Designing a minibinder against bacterial exopolyphosphatase

How does a small protein grip a surface where charged and oily side chains lie side by side? This site on bacterial exopolyphosphatase is largely helical, and it mixes acidic groups with aromatic rings, aliphatic side chains and an arginine. Whatever covers it displaces water and must offer suitable partners in return.

Target sequence: MSSQKFRLVTRSDFDGLVCAVLLNELDLIDDIKFVHPKDMQDGKVEVSNRDITTNLPYVPGVHLAFDHHESETIRNTGERSNHIILPHADSAARVVYDHYGGASRFPARFHDMMEAVDKGDSARFSHDEIMNPSGWVLLNYLMDSRTGLGRFREFRVSNYQLMMDLIQYCRNHGIDEILQLPDVVERVELYFEHAGKPRAAFALFHSAWQPSGAGLAQ

Starting binder, 66 residues: SEEERQAKIAELGAKLKALNDERFSLKAQIRATTDKKEKKKLKKQNDKVFAKMRVTFNERMAVIDQ

Backbone model:
Amino acid sequence: MSSQKFRLVTRSDFDGLVCAVLLNELDLIDDIKFVHPKDMQDGKVEVSNRDITTNLPYVPGVHLAFDHHESETIRNTGERSNHIILPHADSAARVVYDHYGGASRFPARFHDMMEAVDKGDSARFSHDEIMNPSGWVLLNYLMDSRTGLGRFREFRVSNYQLMMDLIQYCRNHGIDEILQLPDVVERVELYFEHAGKPRAAFALFHSAWQPSGAGLAQ
Amino acid sequence: SEEERQAKIAELGAKLKALNDERFSLKAQIRATTDKKEKKKLKKQNDKVFAKMRVTFNERMAVIDQ
Repeated sequence: MSSQKFRLVTRSDFDGLVCAVLLNELDLIDDIKFVHPKDMQDGKVEVSNRDITTNLPYVPGVHLAFDHHESETIRNTGERSNHIILPHADSAARVVYDHYGGASRFPARFHDMMEAVDKGDSARFSHDEIMNPSGWVLLNYLMDSRTGLGRFREFRVSNYQLMMDLIQYCRNHGIDEILQLPDVVERVELYFEHAGKPRAAFALFHSAWQPSGAGLAQ
Repeated sequence: SEEERQAKIAELGAKLKALNDERFSLKAQIRATTDKKEKKKLKKQNDKVFAKMRVTFNERMAVIDQ
């Protein structure tokens, strides 16, 4: 019997996804709301003590707030035990991860996902990773607002529903399997078409679907 | 058995590859078609293939997770 759970309020990006995966692994959340940081700043988002927030401006009344930006340290001039800020962490997901015990609490299979979210949120992708993304880097770019994919409405399932599906898949599966999800494939194809590389998408998925399951893990 | 599980995973993987090849063929036909009625028919076909891919993918993942 699970205890009562919280709603995660976060950004609709890869860091938000990873925060959701971590909190779902801990059995702490059963609902998610994706918001823009400006709407939080403007008071347009109703929150309560049933909410956990990540990577958003602090709002009084939430159960917990996780952030890694030094600017939130300046805004938080009071002693707030529910505002967890680690300004040297590369991502809000890293703050959540470390707060709840890191490698001693979370399975080792999350390691590559955590490295990817840190690298992505701190803008440390190499030139080659930017030009020819694969694996977790590619998944990161599918959610990045700069790709423009969030503007497209023709997907067969909503971005919200895909995010909900991804939370479960990221807990239990490797990135190669995740990228073979048909609804992820649809987005990868659009991403590469938008980037002027339609043959890259074909090559990736034509060769990646293997009968045996080769390409699992790493 | 593990042998039967791996054989089923491979079978469903091959089915996914075949469905994906069909999907790409339909996408190429859709791009080449200028008639609105025929393009709509091809898009409906592509949607049916995509739905089969979802079912087959979920079936394969269920076997992998056994």

Every structure here is modelled, and every gain or loss in binding is a computed estimate rather than a measurement.

The binder meets the target with two helices. At the start, helix 1 sets Arg23, Phe24 and Lys27 around the target's Glu189, while helix 2 gathers Phe50, Met53, Arg54 and Phe57 around the target's Pro182. Each candidate is built from and compared with the baseline, meaning the best design so far.

1. Problem: What happens when D47F puts an aromatic ring in place of an aspartate on helix 2? Solution: Predicted binding is greatly reduced. The binder's Asp47 forms a salt bridge with Arg156 in a target loop. Phenylalanine has no charge to offer, which may be why the candidate cannot be placed reliably on the target.

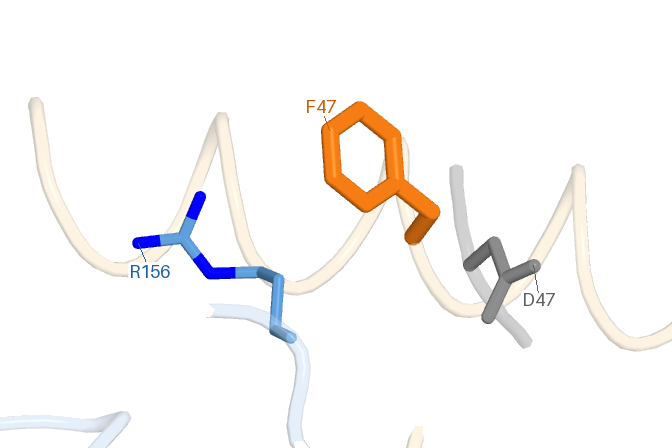
D47F beside target Arg156, with the old side chain in gray, the new one in orange and the target in blue. Throughout, dashed lines are the polar contacts of just the one model drawn; the discussion ignores those that don't recur across predictions.

2. Problem: How does a small polar residue fare at the same position, in D47S? Solution: This candidate also ranks far worse, and its placement is uncertain. Serine can form hydrogen bonds, but it is short and neutral, so polarity alone seems a poor substitute for the charge pairing with target Arg156.

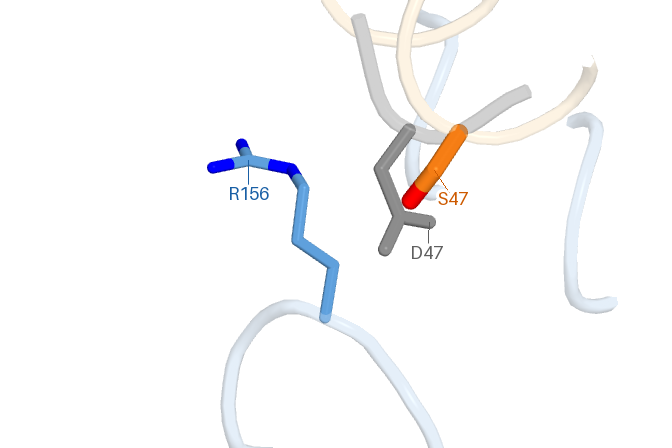
D47S shown with target Arg156.

3. Problem: What does K27H/F50E do, with one mutation on each helix? Solution: It sharply reduces predicted binding. In the baseline, Lys27 forms salt bridges with target Glu189 and Glu193, and Phe50 rests against target Arg156, Pro182, Asp183 and Glu186. A mostly neutral histidine would weaken those bridges, and glutamate would put an acid among acids. No dependable complex emerges, and either mutation could be responsible.

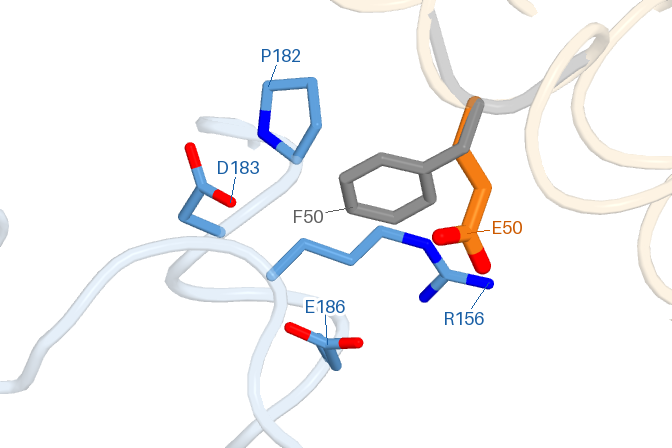
F50E overlaid on the baseline's pose, among target Arg156, Pro182, Asp183 and Glu186.

4. Problem: Where does D47Q, an amide in place of an acid, rank? Solution: Worse than the baseline, though the drop is smaller than with phenylalanine or serine. Glutamine might hydrogen-bond to target Arg156 but cannot keep the salt bridge, and the model is too uncertain to show what it does instead.

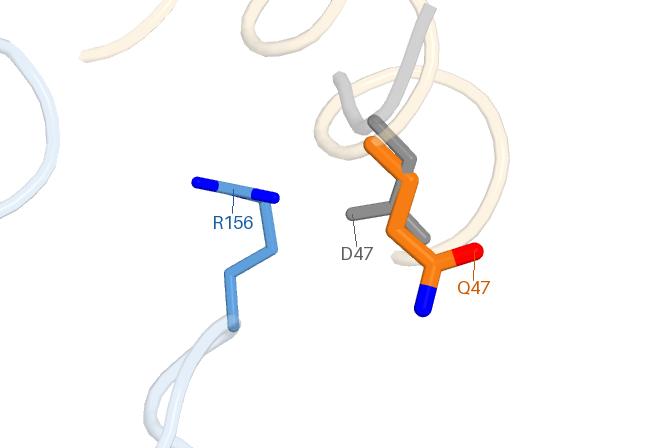
D47Q next to target Arg156.

5. Problem: What follows when R60M removes a positive charge from helix 2? Solution: Predicted binding is much reduced, with no clear docking arrangement. The binder's Arg60 only grazes target Gln180 and Gly213, so its contacts do not explain the loss.

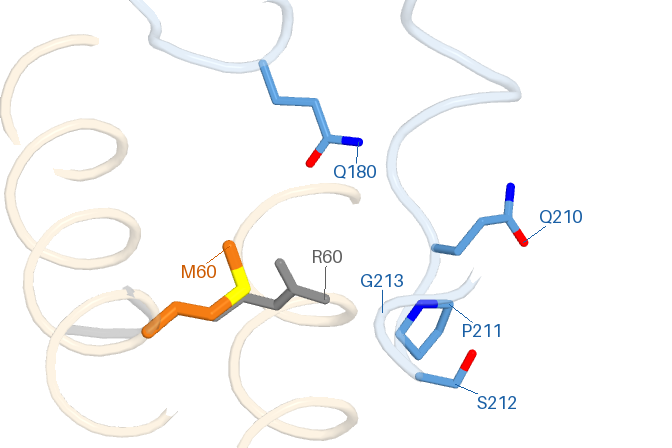
R60M superimposed on the baseline's pose, near target Gln180 and Gln210 through Gly213.

6. Problem: How does D65G, near the end of helix 2, affect the design? Solution: It ranks far worse and finds no trustworthy position on the target. Glycine removes the side chain of binder Asp65, a hydrogen-bond partner of target His173, and may also loosen the helix.

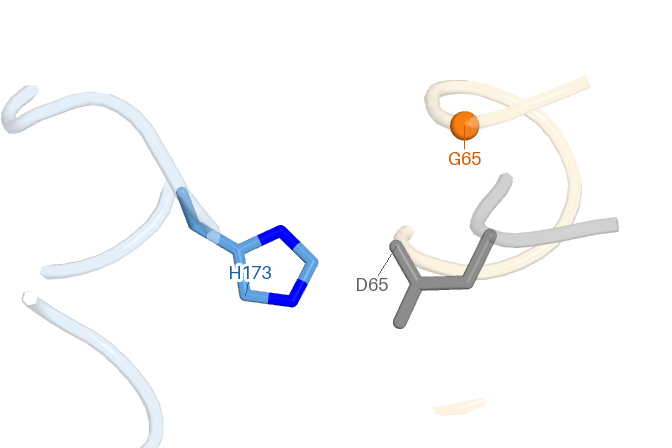
D65G with target His173.

7. Problem: What comes of enlarging two helix 2 side chains with N46Q/M53W? Solution: A large reduction in predicted binding. The binder's Asn46 merely brushes target Arg156, whereas its Met53 sits against target Pro182. Tryptophan may crowd that spot, but the bound geometry is unresolved and neither mutation is tested alone.

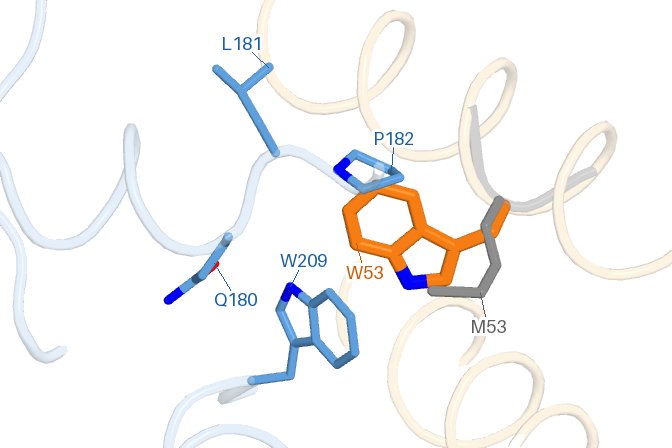
M53W overlaid on the baseline's pose, with target Gln180, Leu181, Pro182 and Trp209.

8. Problem: How does the largest aromatic side chain perform in D47W? Solution: The candidate ranks worse and has no reliable pose. All four replacements for Asp47 lose ground despite their varied sizes, which suggests that the negative charge facing target Arg156 is what matters in this baseline.

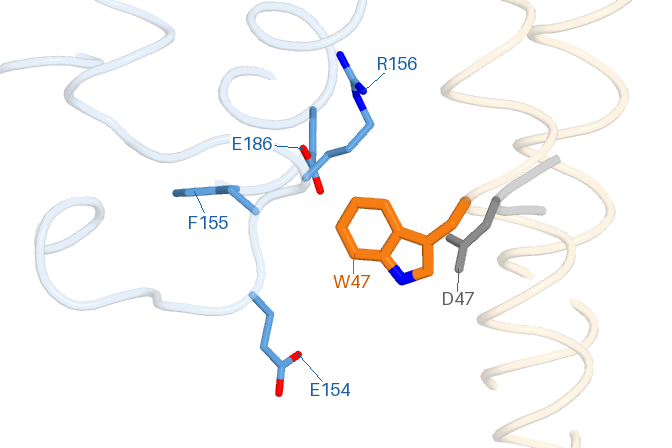
D47W among target Glu154, Phe155, Arg156 and Glu186.

9. Problem: What is the effect of I9D/A14L, early in helix 1? Solution: Predicted binding is strongly reduced. The binder's Ile9 hardly reaches target Gly213, while its Ala14 lies against target Pro211. Aspartate might destabilize the helix, or leucine might be too bulky, but the uncertain complex cannot separate these possibilities.

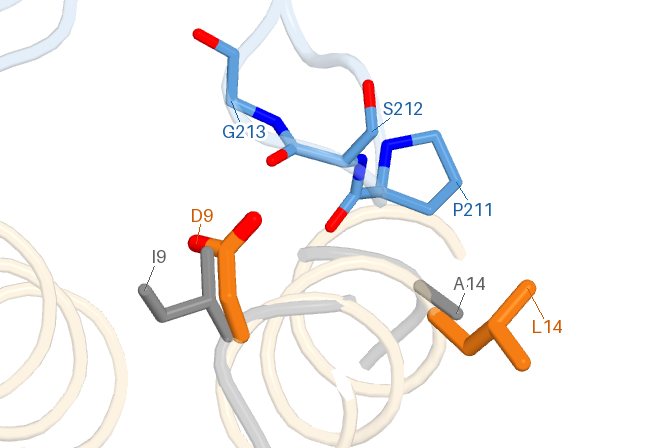
I9D/A14L laid over the baseline's pose, beside target Pro211, Ser212 and Gly213.

10. Problem: What if position 65 takes a neutral polar side chain, through D65Q? Solution: The design ranks far worse, with no convincing placement. Glutamine suits helices, so loosening is unlikely to explain both this result and the glycine one. Loss of the aspartate's hydrogen bond to target His173 fits both.

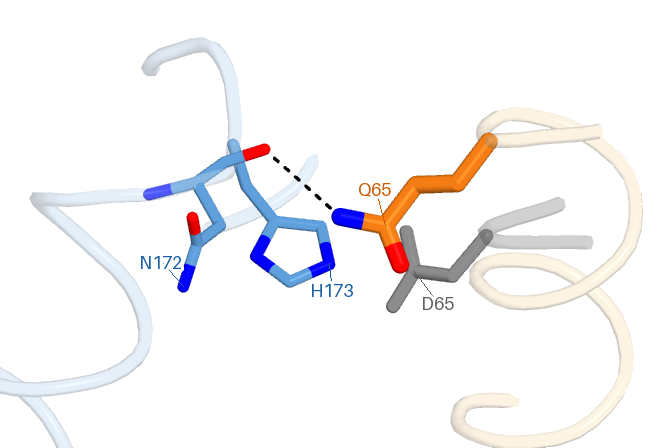
D65Q near target Asn172 and His173.

11. Problem: How does F50R, trading a ring for a positive charge on helix 2, compare with the baseline? Solution: It ranks far worse, and its binding mode is unclear. Arginine could in principle pair with target Asp183 or Glu186, but it would also approach target Arg156 and give up the ring's fit against Pro182. This spot appears to prefer a flat, nonpolar group. The starting design remains the baseline.

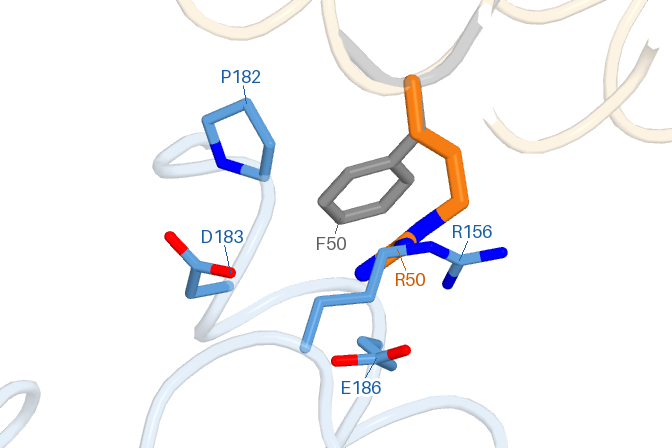
F50R superimposed on the baseline's pose, with target Arg156, Pro182, Asp183 and Glu186.

12. Problem: What happens when D21L swaps an acid on helix 1 for a hydrophobic residue? Solution: Predicted binding is improved, and this candidate becomes the baseline. Asp21 scarcely meets target His206, whereas Leu21 settles against both His206 and Phe202. Covering those rings with a nonpolar side chain plausibly outweighs the lost contact between binder Ala14 and target Pro211.

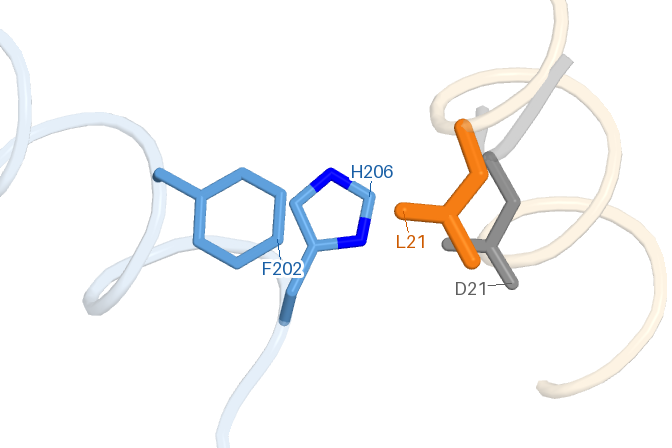
D21L facing target Phe202 and His206.

13. Problem: With Leu21 in place, what does N20I/S25D do on helix 1? Solution: It ranks far better, and both mutations are carried forward. Asn20 only skims target Val185, Glu189, Phe205 and His206, while Ile20 presses against Val185 and Phe205. Ser25 has no steady partner, while Asp25 touches target Phe202. The binder's Leu16, Leu21 and Phe24 also gain contacts with target Gln180, Phe205 and Val185, respectively, although its Lys27 and Asp47 lose their salt bridges. Broader nonpolar packing probably drives the gain, but the credit cannot be assigned to either mutation alone.

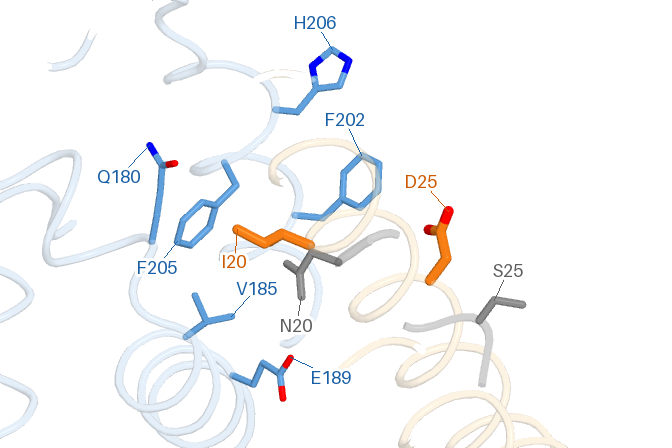
N20I/S25D with target Gln180, Val185, Glu189, Phe202, Phe205 and His206.

14. Problem: How does the design respond when L21F makes position 21 aromatic? Solution: Predicted binding is reduced, so Leu21 stays. Phe21 meets the same target residues as leucine: Phe202, Phe205 and His206. However, binder Phe24 loses target Val185, and binder Asp25 loses Phe202. New contacts from binder Ile20, Lys27 and Arg31 to target Trp209, Glu189 and Glu193, respectively, apparently do not compensate. The larger ring may shift its neighbors out of their closer fit.

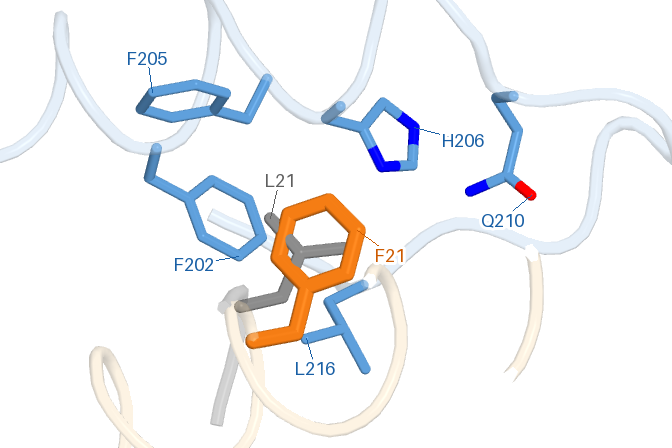
L21F among target Phe202, Phe205, His206, Gln210 and Leu216.

15. Problem: What results when R23F replaces a helix 1 arginine with a ring? Solution: The candidate ranks better and becomes the baseline. Arg23 forms a salt bridge with target Glu189, whereas Phe23 lies against target Val185 and Glu186. The binder's Arg31 now pairs with target Glu189 and Glu193, and its Arg54 no longer sits close to the like-charged target Arg156. The likely benefit is added packing while the target's acids still find a partner.

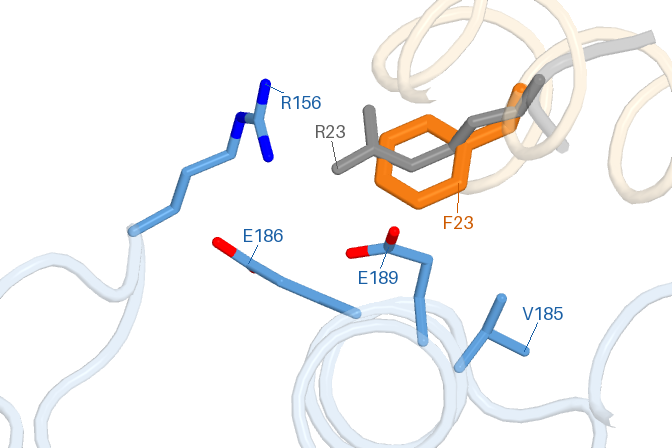
R23F with target Arg156, Val185, Glu186 and Glu189.

The best design overall carries N20I/D21L/R23F/S25D. It ranks far better than the start, and its interface is predicted with confidence.

Final sequence: SEEERQAKIAELGAKLKALILEFFDLKAQIRATTDKKEKKKLKKQNDKVFAKMRVTFNERMAVIDQ

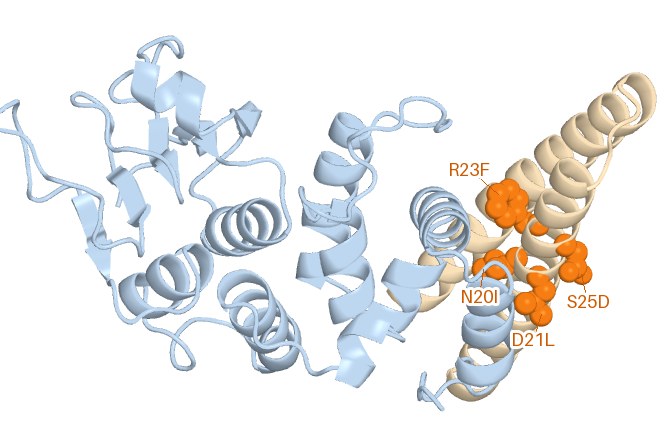
The final complex, with the target in pale blue, the binder in pale orange and the side chains that differ from the start as orange spheres.

What does this target want from a binder? On helix 1, the predictions favor a nonpolar face of Ile20, Leu21, Phe23 and Phe24, which together cover target Val185, Phe202 and Phe205. Beside that face, a positive side chain at binder position 31 pairs with target Glu189 and Glu193.

On helix 2, they favor keeping the hydrophobic Phe50, Met53 and Phe57 around target Pro182. Polar partners flank this cluster: binder Asp47 for target Arg156, Arg54 for Asp183, and Asp65 for His173. Support for Phe24, Arg31, Arg54 and Phe57 comes from modelled contacts alone.

The predictions argue against neutral replacements at binder positions 47 and 65, charge at 50, phenylalanine in place of Leu21, and methionine in place of Arg60. Salt bridges are best judged one at a time, since replacing Asp47 reduces predicted binding in the starting design, while replacing Arg23 improves it in a design where another arginine can take over.